Sequential replacements in an antibody Fv modelled against the reductase FabG

The target was 3-oxoacyl-[acyl-carrier-protein] reductase FabG from Enterobacteriaceae, in the form of the chain shown here.

Target sequence: MTERIALVTGGSRGLGKNAALKLADKGVGILLTWNSSQQEALDVVREIEQKGMKAAALQLNVGDVTHFDAFARQVEEKLHEVWQRSSFDYLLNNAGVGLYAPLC

Starting antibody, numbered sequentially along each chain (H: heavy, L: light): VH: QVQLVESGGGVVQPGRSLRLSCAASGFTFSKYAMHWVRQAPGKGLEWVAIIYRSGRFKYYADSVKGRFTISRDNSKNTLHLQMNSLRAEDTAIYYCARPLRETGVPYFYNALGVWGQGTTVTVSS VL: QSVLTQPPSVSEAPRQRVTISCSGSSSNIGNLLVNWYQQFPGKAPKLLIYYNNDRPSGVSDRFSGSKSGTSASLAISGLQSEDEAYYYCAADDSSLNELVFGGGTKLTVL

Every structure and every verdict on binding reported below was computed by structure prediction; none was measured in an experiment.

1. The first design combined three replacements in the starting antibody: H:Y52L and H:F57Y, both in CDR-H2, and L:L32F in CDR-L1. The modelled interface improved, and this design became the template. H:Leu52 kept the contacts that H:Tyr52 had made with target Glu77 and Glu81. H:Tyr57 stayed against target Glu77 and His80, as H:Phe57 had, and also reached Glu81. In the light chain, L:Leu32 had rested on target Trp34 and Gln38, whereas L:Phe32 lay on Trp34 and Gln59. Nearby, the unchanged H:Ser54 gained a hydrogen bond to target Glu81. An aromatic ring beside Trp34 is plausible chemistry, but the three changes arrived together and the gain cannot be divided among them.

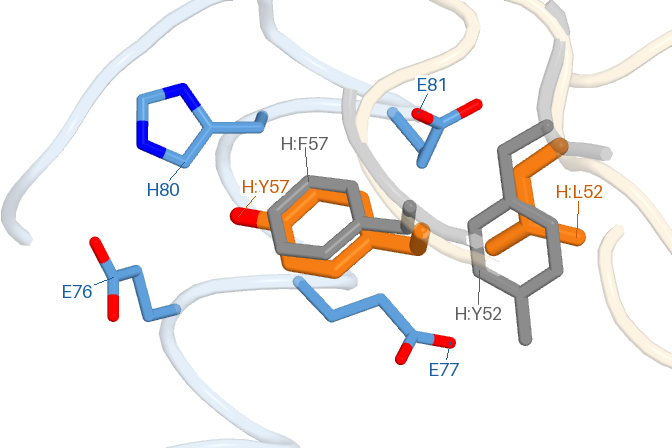
Close-up of H:F57Y and H:Y52L near target Glu76, Glu77, His80 and Glu81, with the old side chains in gray, the new ones in orange and the target's residues in blue. Throughout, dashed lines are the polar contacts of just the one model drawn; the description keeps to bonds found in a majority of the models.

2. Next came the single replacement H:Y107Q, in CDR-H3. Predicted affinity was essentially unchanged, and the template was kept. H:Tyr107 had lain against target Val45. With glutamine in its place that contact was gone, and the backbone of H:Gln107 instead formed a hydrogen bond to target Gln38. The exchange of an apolar contact for a polar one may have balanced out, which would suggest that the tyrosine ring was not essential here.

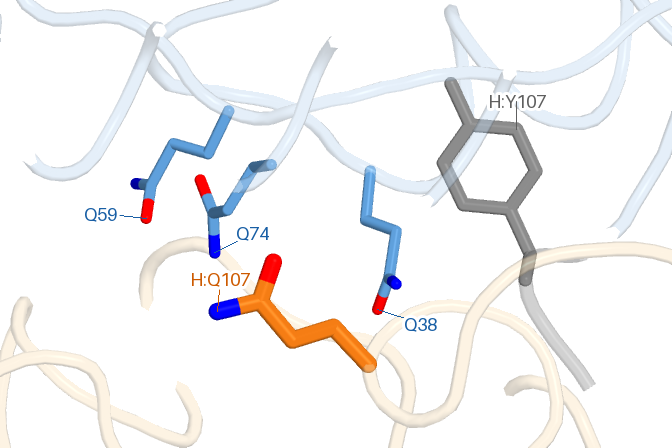
Close-up of H:Y107Q with target Gln38, Gln59 and Gln74, the old binder being laid onto the new pose.

3. The replacement L:G30T, in CDR-L1, was made alone. It was predicted neither to boost nor to diminish binding noticeably, so the template stood. L:Gly30 had only a marginal contact with target Ser36, and L:Thr30 had much the same. Threonine brings a small side chain with a hydroxyl group, but the model gave it no new partner on the target. The position probably lies too far out for a change of this size to matter.

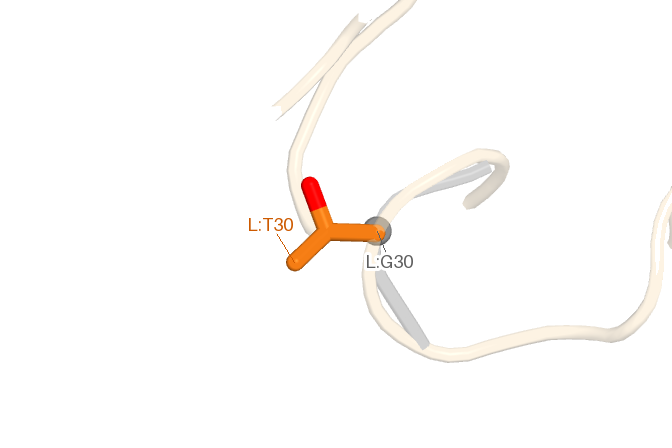
Close-up of L:G30T, where no target residue is close enough to be drawn.

4. In this design H:Y57F restored the phenylalanine of the starting antibody at one CDR-H2 position, leaving the rest of the template intact. The modelled interface was about as good as before, and the template did not change. H:Tyr57 had touched target Glu77, His80 and Glu81; H:Phe57 held on to Glu77 and His80 but not Glu81. The two side chains differ only by a hydroxyl group, so the aromatic ring they share probably supplies most of what this position offers.

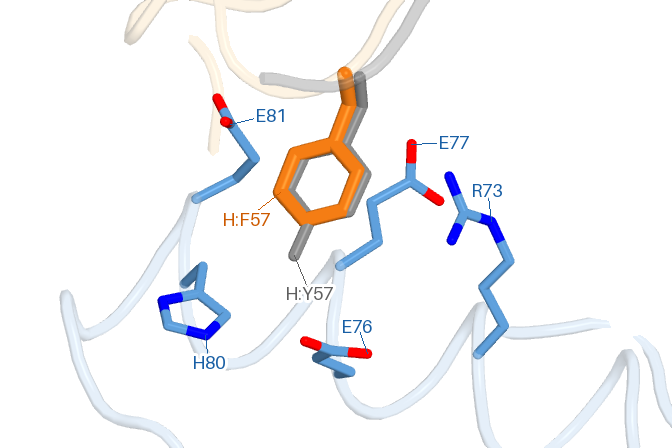
Close-up of H:Y57F with target Arg73, Glu76, Glu77, His80 and Glu81.

5. Three loops were altered at once, through H:F108L in CDR-H3, L:F32H in CDR-L1 and L:N52F in CDR-L2. Predicted affinity fell sharply, and the template was retained. The binder's pose shifted. H:Phe108 had lain against target Leu42, but H:Leu108 had no stable contact. L:His32 stayed on target Trp34 and lost Gln59, while the unchanged L:Leu33 came away from Gln38. L:Asn52 had been hydrogen-bonded to target Gln39; L:Phe52 only grazed it. Phenylalanine has no polar group in its side chain with which to replace that bond, which may have contributed, although the three effects cannot be separated.

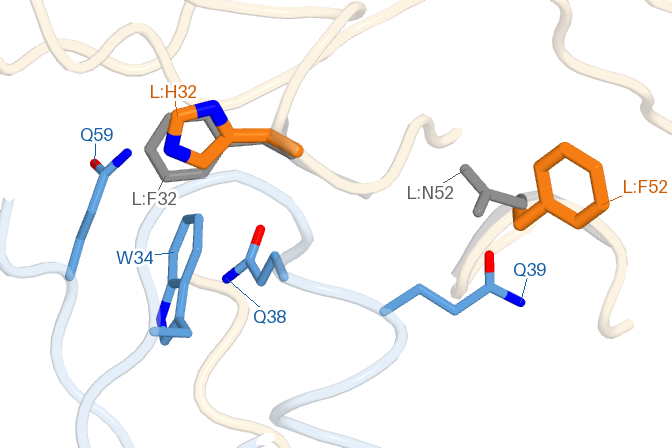
Close-up of L:F32H and L:N52F with target Trp34, Gln38, Gln39 and Gln59.

6. The replacements H:S54E in CDR-H2, H:Y107M in CDR-H3 and L:F32L in CDR-L1 were introduced together. The modelled interface deteriorated, and the template was carried on. H:Ser54 had formed a hydrogen bond to target Glu81. H:Glu54 instead lay against His80, with its negative charge close to that of Glu81, a repulsion that probably did not help. H:Met107 exchanged the tyrosine's contact with target Val45 for contacts with Gln38, Ala41 and Leu42, while the neighbouring H:Val105 took up Val45. L:Leu32 kept Trp34 but turned from Gln59 to Gln38, and H:Tyr57 lost Glu81. No single change could be held responsible.

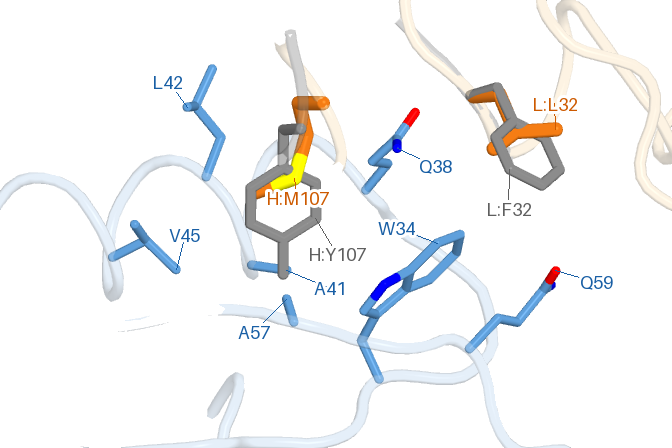
Close-up of H:Y107M and L:F32L with target Trp34, Gln38, Ala41, Leu42, Val45, Ala57 and Gln59.

7. This design held H:S54T in CDR-H2, L:N52D in CDR-L2 and L:S94I in CDR-L3. It was predicted to diminish binding greatly, and the template remained in place. H:Ser54 had been hydrogen-bonded to target Glu81 and L:Asn52 to target Gln39; their successors, H:Thr54 and L:Asp52, made only glancing contact with the same residues. At position 94 of the light chain, serine and isoleucine alike scarcely met target Gln59. The loss of two hydrogen bonds is consistent with the fall, but the share of each replacement is unknown.

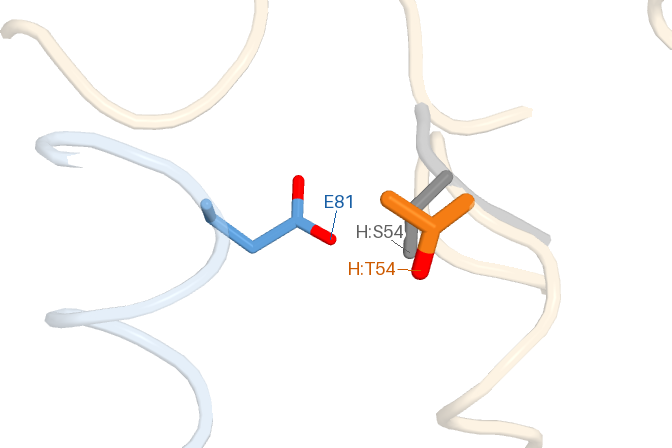
Close-up of H:S54T with target Glu81.

8. H:R56L, in CDR-H2, was the only replacement in this design. No clear change in predicted affinity followed, and the template was left as it was. H:Arg56 had lain against target His80 and formed a hydrogen bond to it. H:Leu56 lost that bond and nearly all of the contact. That so visible a loss had so little effect suggests that the arginine contributed only modestly to the modelled interface.

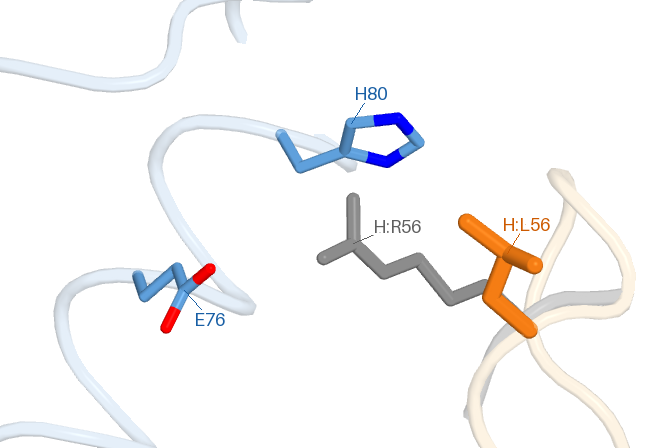
Close-up of H:R56L with target Glu76 and His80.

9. Here H:R56K and H:Y57F, neighbours in CDR-H2, were joined by L:F32L in CDR-L1. Predicted affinity fell, and the template was not replaced. H:Lys56 remained against target His80 and, in place of the arginine's hydrogen bond, formed a salt bridge with Glu76. H:Phe57 touched Glu76, Glu77 and His80 but no longer Glu81. L:Leu32 stayed on Trp34 and exchanged Gln59 for Gln38. The contacts do not explain the result, since a favourable charge pair had been gained. H:Y57F alone had been neutral, which leaves the lysine, the leucine or the combination in question.

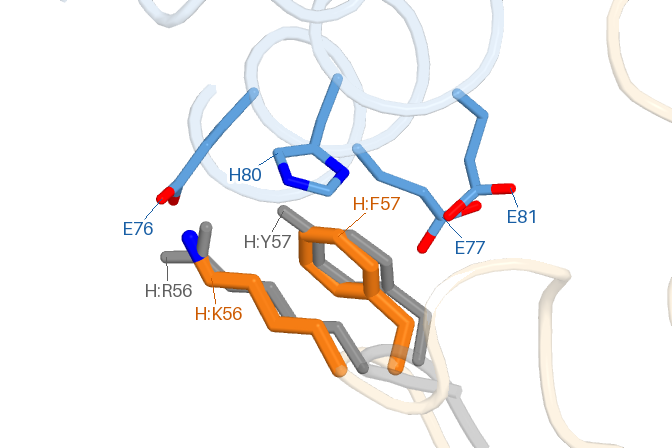
Close-up of H:Y57F and H:R56K with target Glu76, Glu77, His80 and Glu81.

10. The three replacements in this design were H:R56S in CDR-H2, H:P106K in CDR-H3 and L:F32D in CDR-L1. The modelled interface deteriorated severely, and work continued from the template. No reliable placement of the binder emerged, so the new side chains' contacts cannot be described. In the template, H:Arg56 was hydrogen-bonded to target His80, H:Pro106 lightly met Val82, and L:Phe32 lay on Trp34 and Gln59. A charged aspartate is a poor substitute for an aromatic ring beside tryptophan, and this may have contributed, but the design does not isolate it.

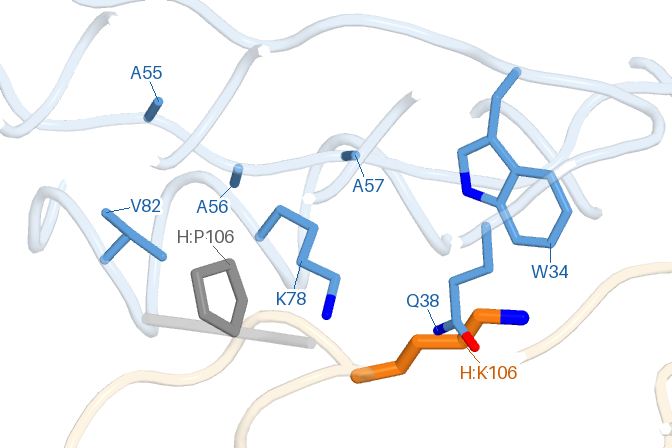
Close-up of H:P106K, the variant being laid onto the earlier design's pose, with target Trp34, Gln38, Ala55, Ala56, Ala57, Lys78 and Val82.

11. H:Y57F in CDR-H2, H:P106V in CDR-H3 and L:L33F in CDR-L1 were then combined. The design was predicted to diminish binding, and the template was kept. L:Phe33 preserved the backbone hydrogen bond to target Gln38 and the contacts with Gln38 and Gln39, and added Leu42. H:Phe57 gained Glu76 and lost Glu81, while H:Val106 gave up the proline's faint contact with Val82. These small differences do not account for the fall. With H:Y57F neutral when made alone, the cause may lie in either of the other two replacements or in their combination.

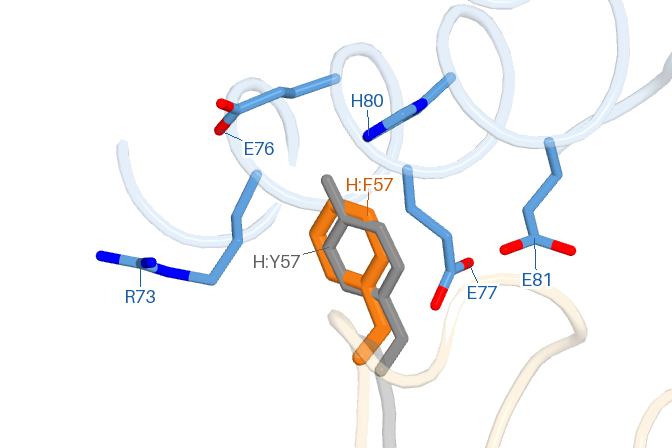
Close-up of H:Y57F with target Arg73, Glu76, Glu77, His80 and Glu81.

12. A single replacement, H:R53G, removed a whole side chain from CDR-H2. Predicted affinity held steady, and the template did not change. The side chain of H:Arg53 had formed a hydrogen bond to the backbone of target Glu81 and lain against that residue, and both contacts disappeared. The hydrogen bond from the binder's own backbone at position 53 to Glu81 persisted with glycine. Because that bond needs no side chain, it may be the more important part of what this position contributes.

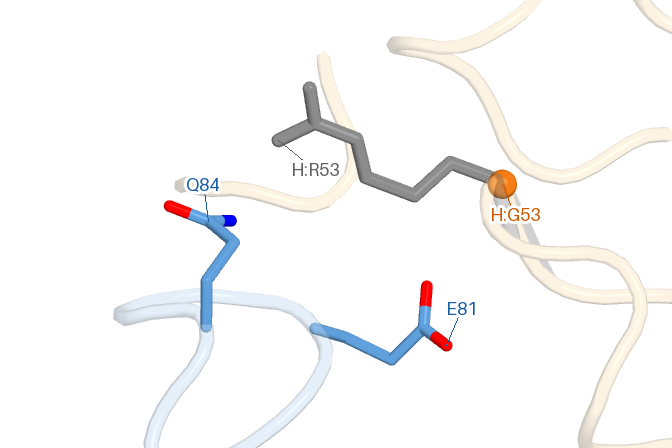
Close-up of H:R53G with target Glu81 and Gln84.

13. This design brought together H:S54N and H:Y57R, both in CDR-H2, and H:R101K in CDR-H3. Predicted affinity dropped steeply, and the template stood. The binder could not be placed with confidence, so the new contacts remain unknown. In the template, H:Ser54 was hydrogen-bonded to target Glu81, H:Tyr57 touched Glu77, His80 and Glu81, and H:Arg101 sat near the like-charged Arg46, a positive charge that lysine retains. On charge alone, an arginine at position 57 might have been expected to suit the two glutamates, so the known contacts do not explain the result.

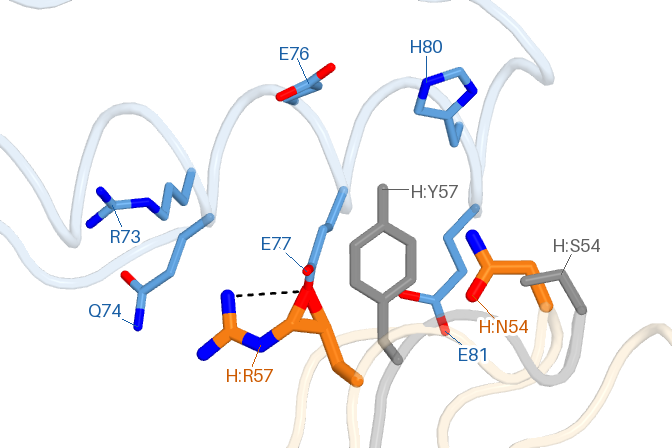
Close-up of H:Y57R and H:S54N with target Arg73, Gln74, Glu76, Glu77, His80 and Glu81.

14. H:Y57W in CDR-H2 was combined with L:F32Y in CDR-L1 and L:Y51L in CDR-L2. The modelled interface deteriorated, and the template was retained. H:Trp57 kept target Glu77 and His80 and exchanged Glu81 for Glu76, while the unchanged H:Arg56 lost its contact with His80. Tryptophan's greater bulk may have crowded that arginine. L:Tyr32 held Trp34 but not Gln59, and L:Leu51 lay against Leu42 as the tyrosine had. The separate effects cannot be told apart.

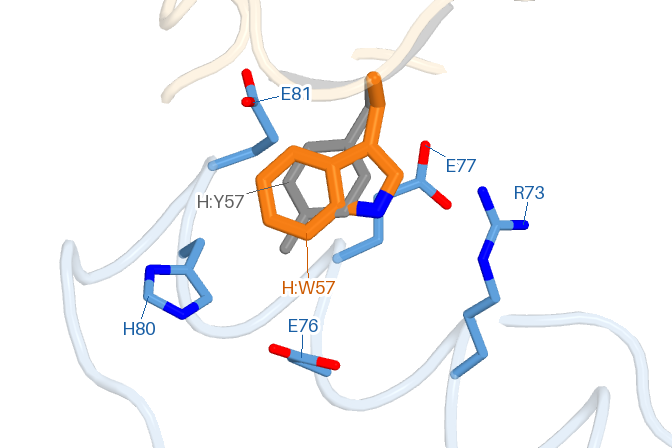
Close-up of H:Y57W with target Arg73, Glu76, Glu77, His80 and Glu81.

15. L:D54E, in CDR-L2, was made alone. Predicted affinity rose, and the design became the new template. L:Asp54 had formed a salt bridge with target Arg46, and L:Glu54 formed the same one. The charge was therefore conserved and only the length of the side chain increased. The longer glutamate perhaps meets the arginine more comfortably, though the list of contacts itself shows no difference. As the only replacement, it can be credited with the predicted gain.

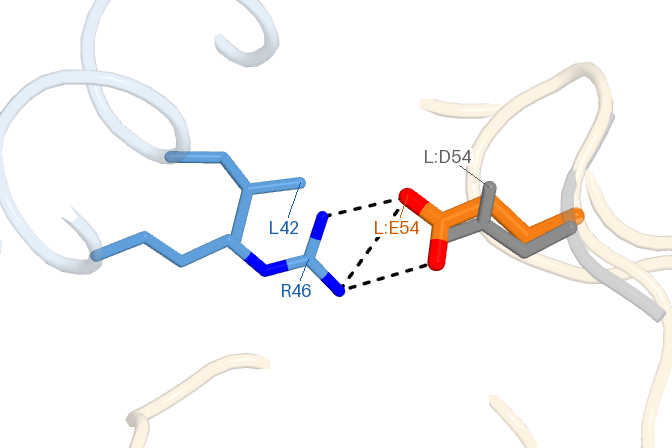
Close-up of L:D54E with target Leu42 and Arg46.

16. This design contained H:R53K in CDR-H2 together with H:Y107Q and H:A111G in CDR-H3. It was predicted to boost binding, and it became the template. H:Lys53 reproduced all the arginine's contacts with target Glu81. H:Tyr107, now modelled against Ala55, Ala56 and Val82, gave way to a glutamine that only brushed Gln38 and Gln74. Position 111 had no stable contact before or after. Elsewhere, H:Ser54 gained a backbone hydrogen bond to Glu81, and the backbone of H:Gly104 gained bonds to Lys78 and to the backbone of Ala57, while H:Phe108 lost Leu42. The new hydrogen bonds may underlie the gain, but it belongs to the three replacements jointly; H:Y107Q alone had been neutral in an earlier template.

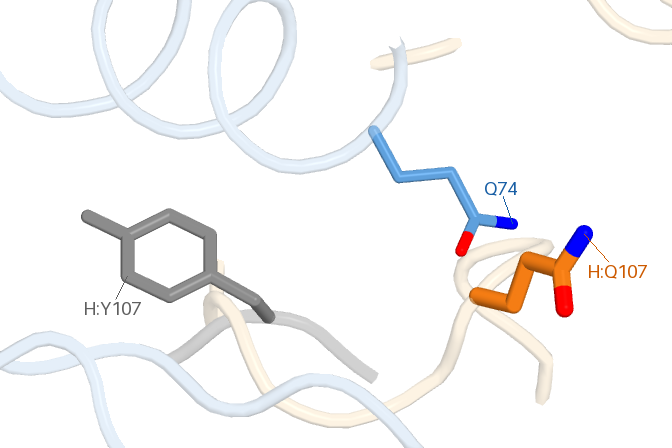
Close-up of H:Y107Q with target Gln74, the old binder being laid onto the new pose.

17. H:S54D was a single replacement in CDR-H2. The modelled interface deteriorated, and the template was kept. H:Ser54 had been hydrogen-bonded to target Glu81 through both backbone and side chain. H:Asp54 formed a hydrogen bond to His80 instead and placed a negative charge close to Glu81, whose repulsion is the likely reason for the fall. H:Tyr57 also lost Glu81, and H:Gly104 lost its bonds to Ala57 and Lys78. New contacts from H:Pro106 to Lys78 and from L:Tyr51 to Asp43 evidently did not compensate.

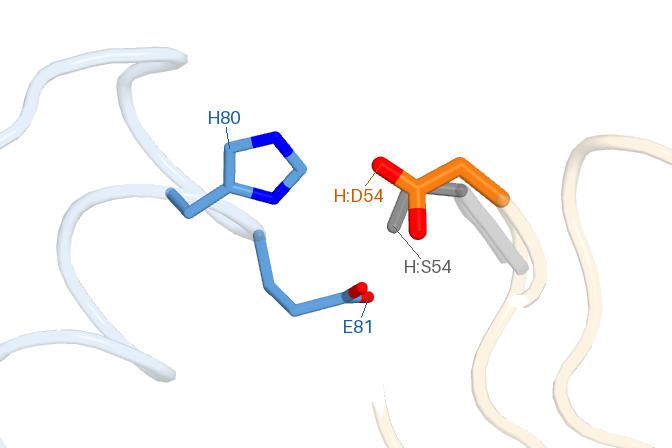
Close-up of H:S54D with target His80 and Glu81.

18. The replacements H:Y57F in CDR-H2, L:E54R in CDR-L2 and L:S94L in CDR-L3 were made together. Predicted affinity fell heavily, and the template stood. No trustworthy pose was obtained. In the template, L:Glu54 was paired with target Arg46, H:Tyr57 touched Glu77, His80 and Glu81, and L:Ser94 barely met Gln59. Arginine at position 54 would set a positive charge where a negative one had been paired with Arg46, which probably contributed, although the other two replacements were present as well.

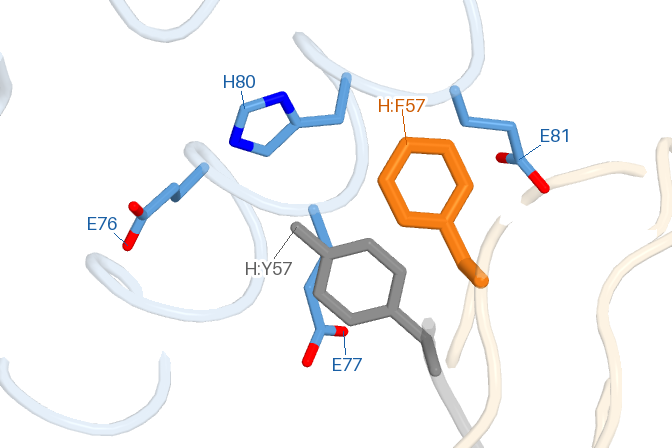
Close-up of H:Y57F with target Glu76, Glu77, His80 and Glu81.

The best design overall was the sixteenth. Its predicted affinity was far above that of the starting antibody, and its modelled interface was confident. It differed from the start by H:Y52L, H:R53K, H:F57Y, H:Y107Q, H:A111G, L:L32F and L:D54E.

Final antibody: VH: QVQLVESGGGVVQPGRSLRLSCAASGFTFSKYAMHWVRQAPGKGLEWVAIILKSGRYKYYADSVKGRFTISRDNSKNTLHLQMNSLRAEDTAIYYCARPLRETGVPQFYNGLGVWGQGTTVTVSS VL: QSVLTQPPSVSEAPRQRVTISCSGSSSNIGNFLVNWYQQFPGKAPKLLIYYNNERPSGVSDRFSGSKSGTSASLAISGLQSEDEAYYYCAADDSSLNELVFGGGTKLTVL

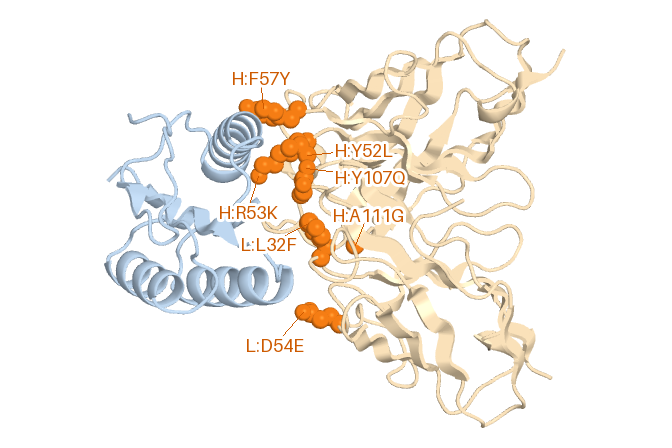
The whole final complex, with the target in pale blue, the binder in pale orange and the side chains that differ from the start as orange spheres.

What the target asks of a binder

The predictions favored a CDR-H2 that met the acidic stretch around target Glu77, His80 and Glu81 with small polar and aromatic side chains. Serine was preferred at H:54: aspartate alone weakened the modelled interface, and glutamate, threonine and asparagine appeared only in combinations that fell. At H:57 an aromatic ring sufficed, tyrosine and phenylalanine being equivalent when exchanged alone; tryptophan and arginine occurred only in weaker combinations. Positions H:53 and H:56 were more tolerant, since glycine and leucine, respectively, cost nothing noticeable when introduced singly.

In the light chain, the clearest lesson lay at L:54, where an acid was needed to pair with target Arg46 and glutamate was favored over aspartate. Asparagine at L:52, hydrogen-bonded to Gln39, and phenylalanine at L:32, resting on Trp34, were best kept, though their alternatives were never tested alone. L:Leu33 served Gln38 and Leu42 and had no proven improvement. In CDR-H3, glutamine at H:107 was acceptable, and the final model relied more on H:Gly104 and H:Val105, which met Ala57, Lys78, Gln38, Leu42 and Val45.

The predictions advise against adding negative charge beside Glu81 and, less certainly, against positive charge opposite Arg46 or a charged group beside Trp34.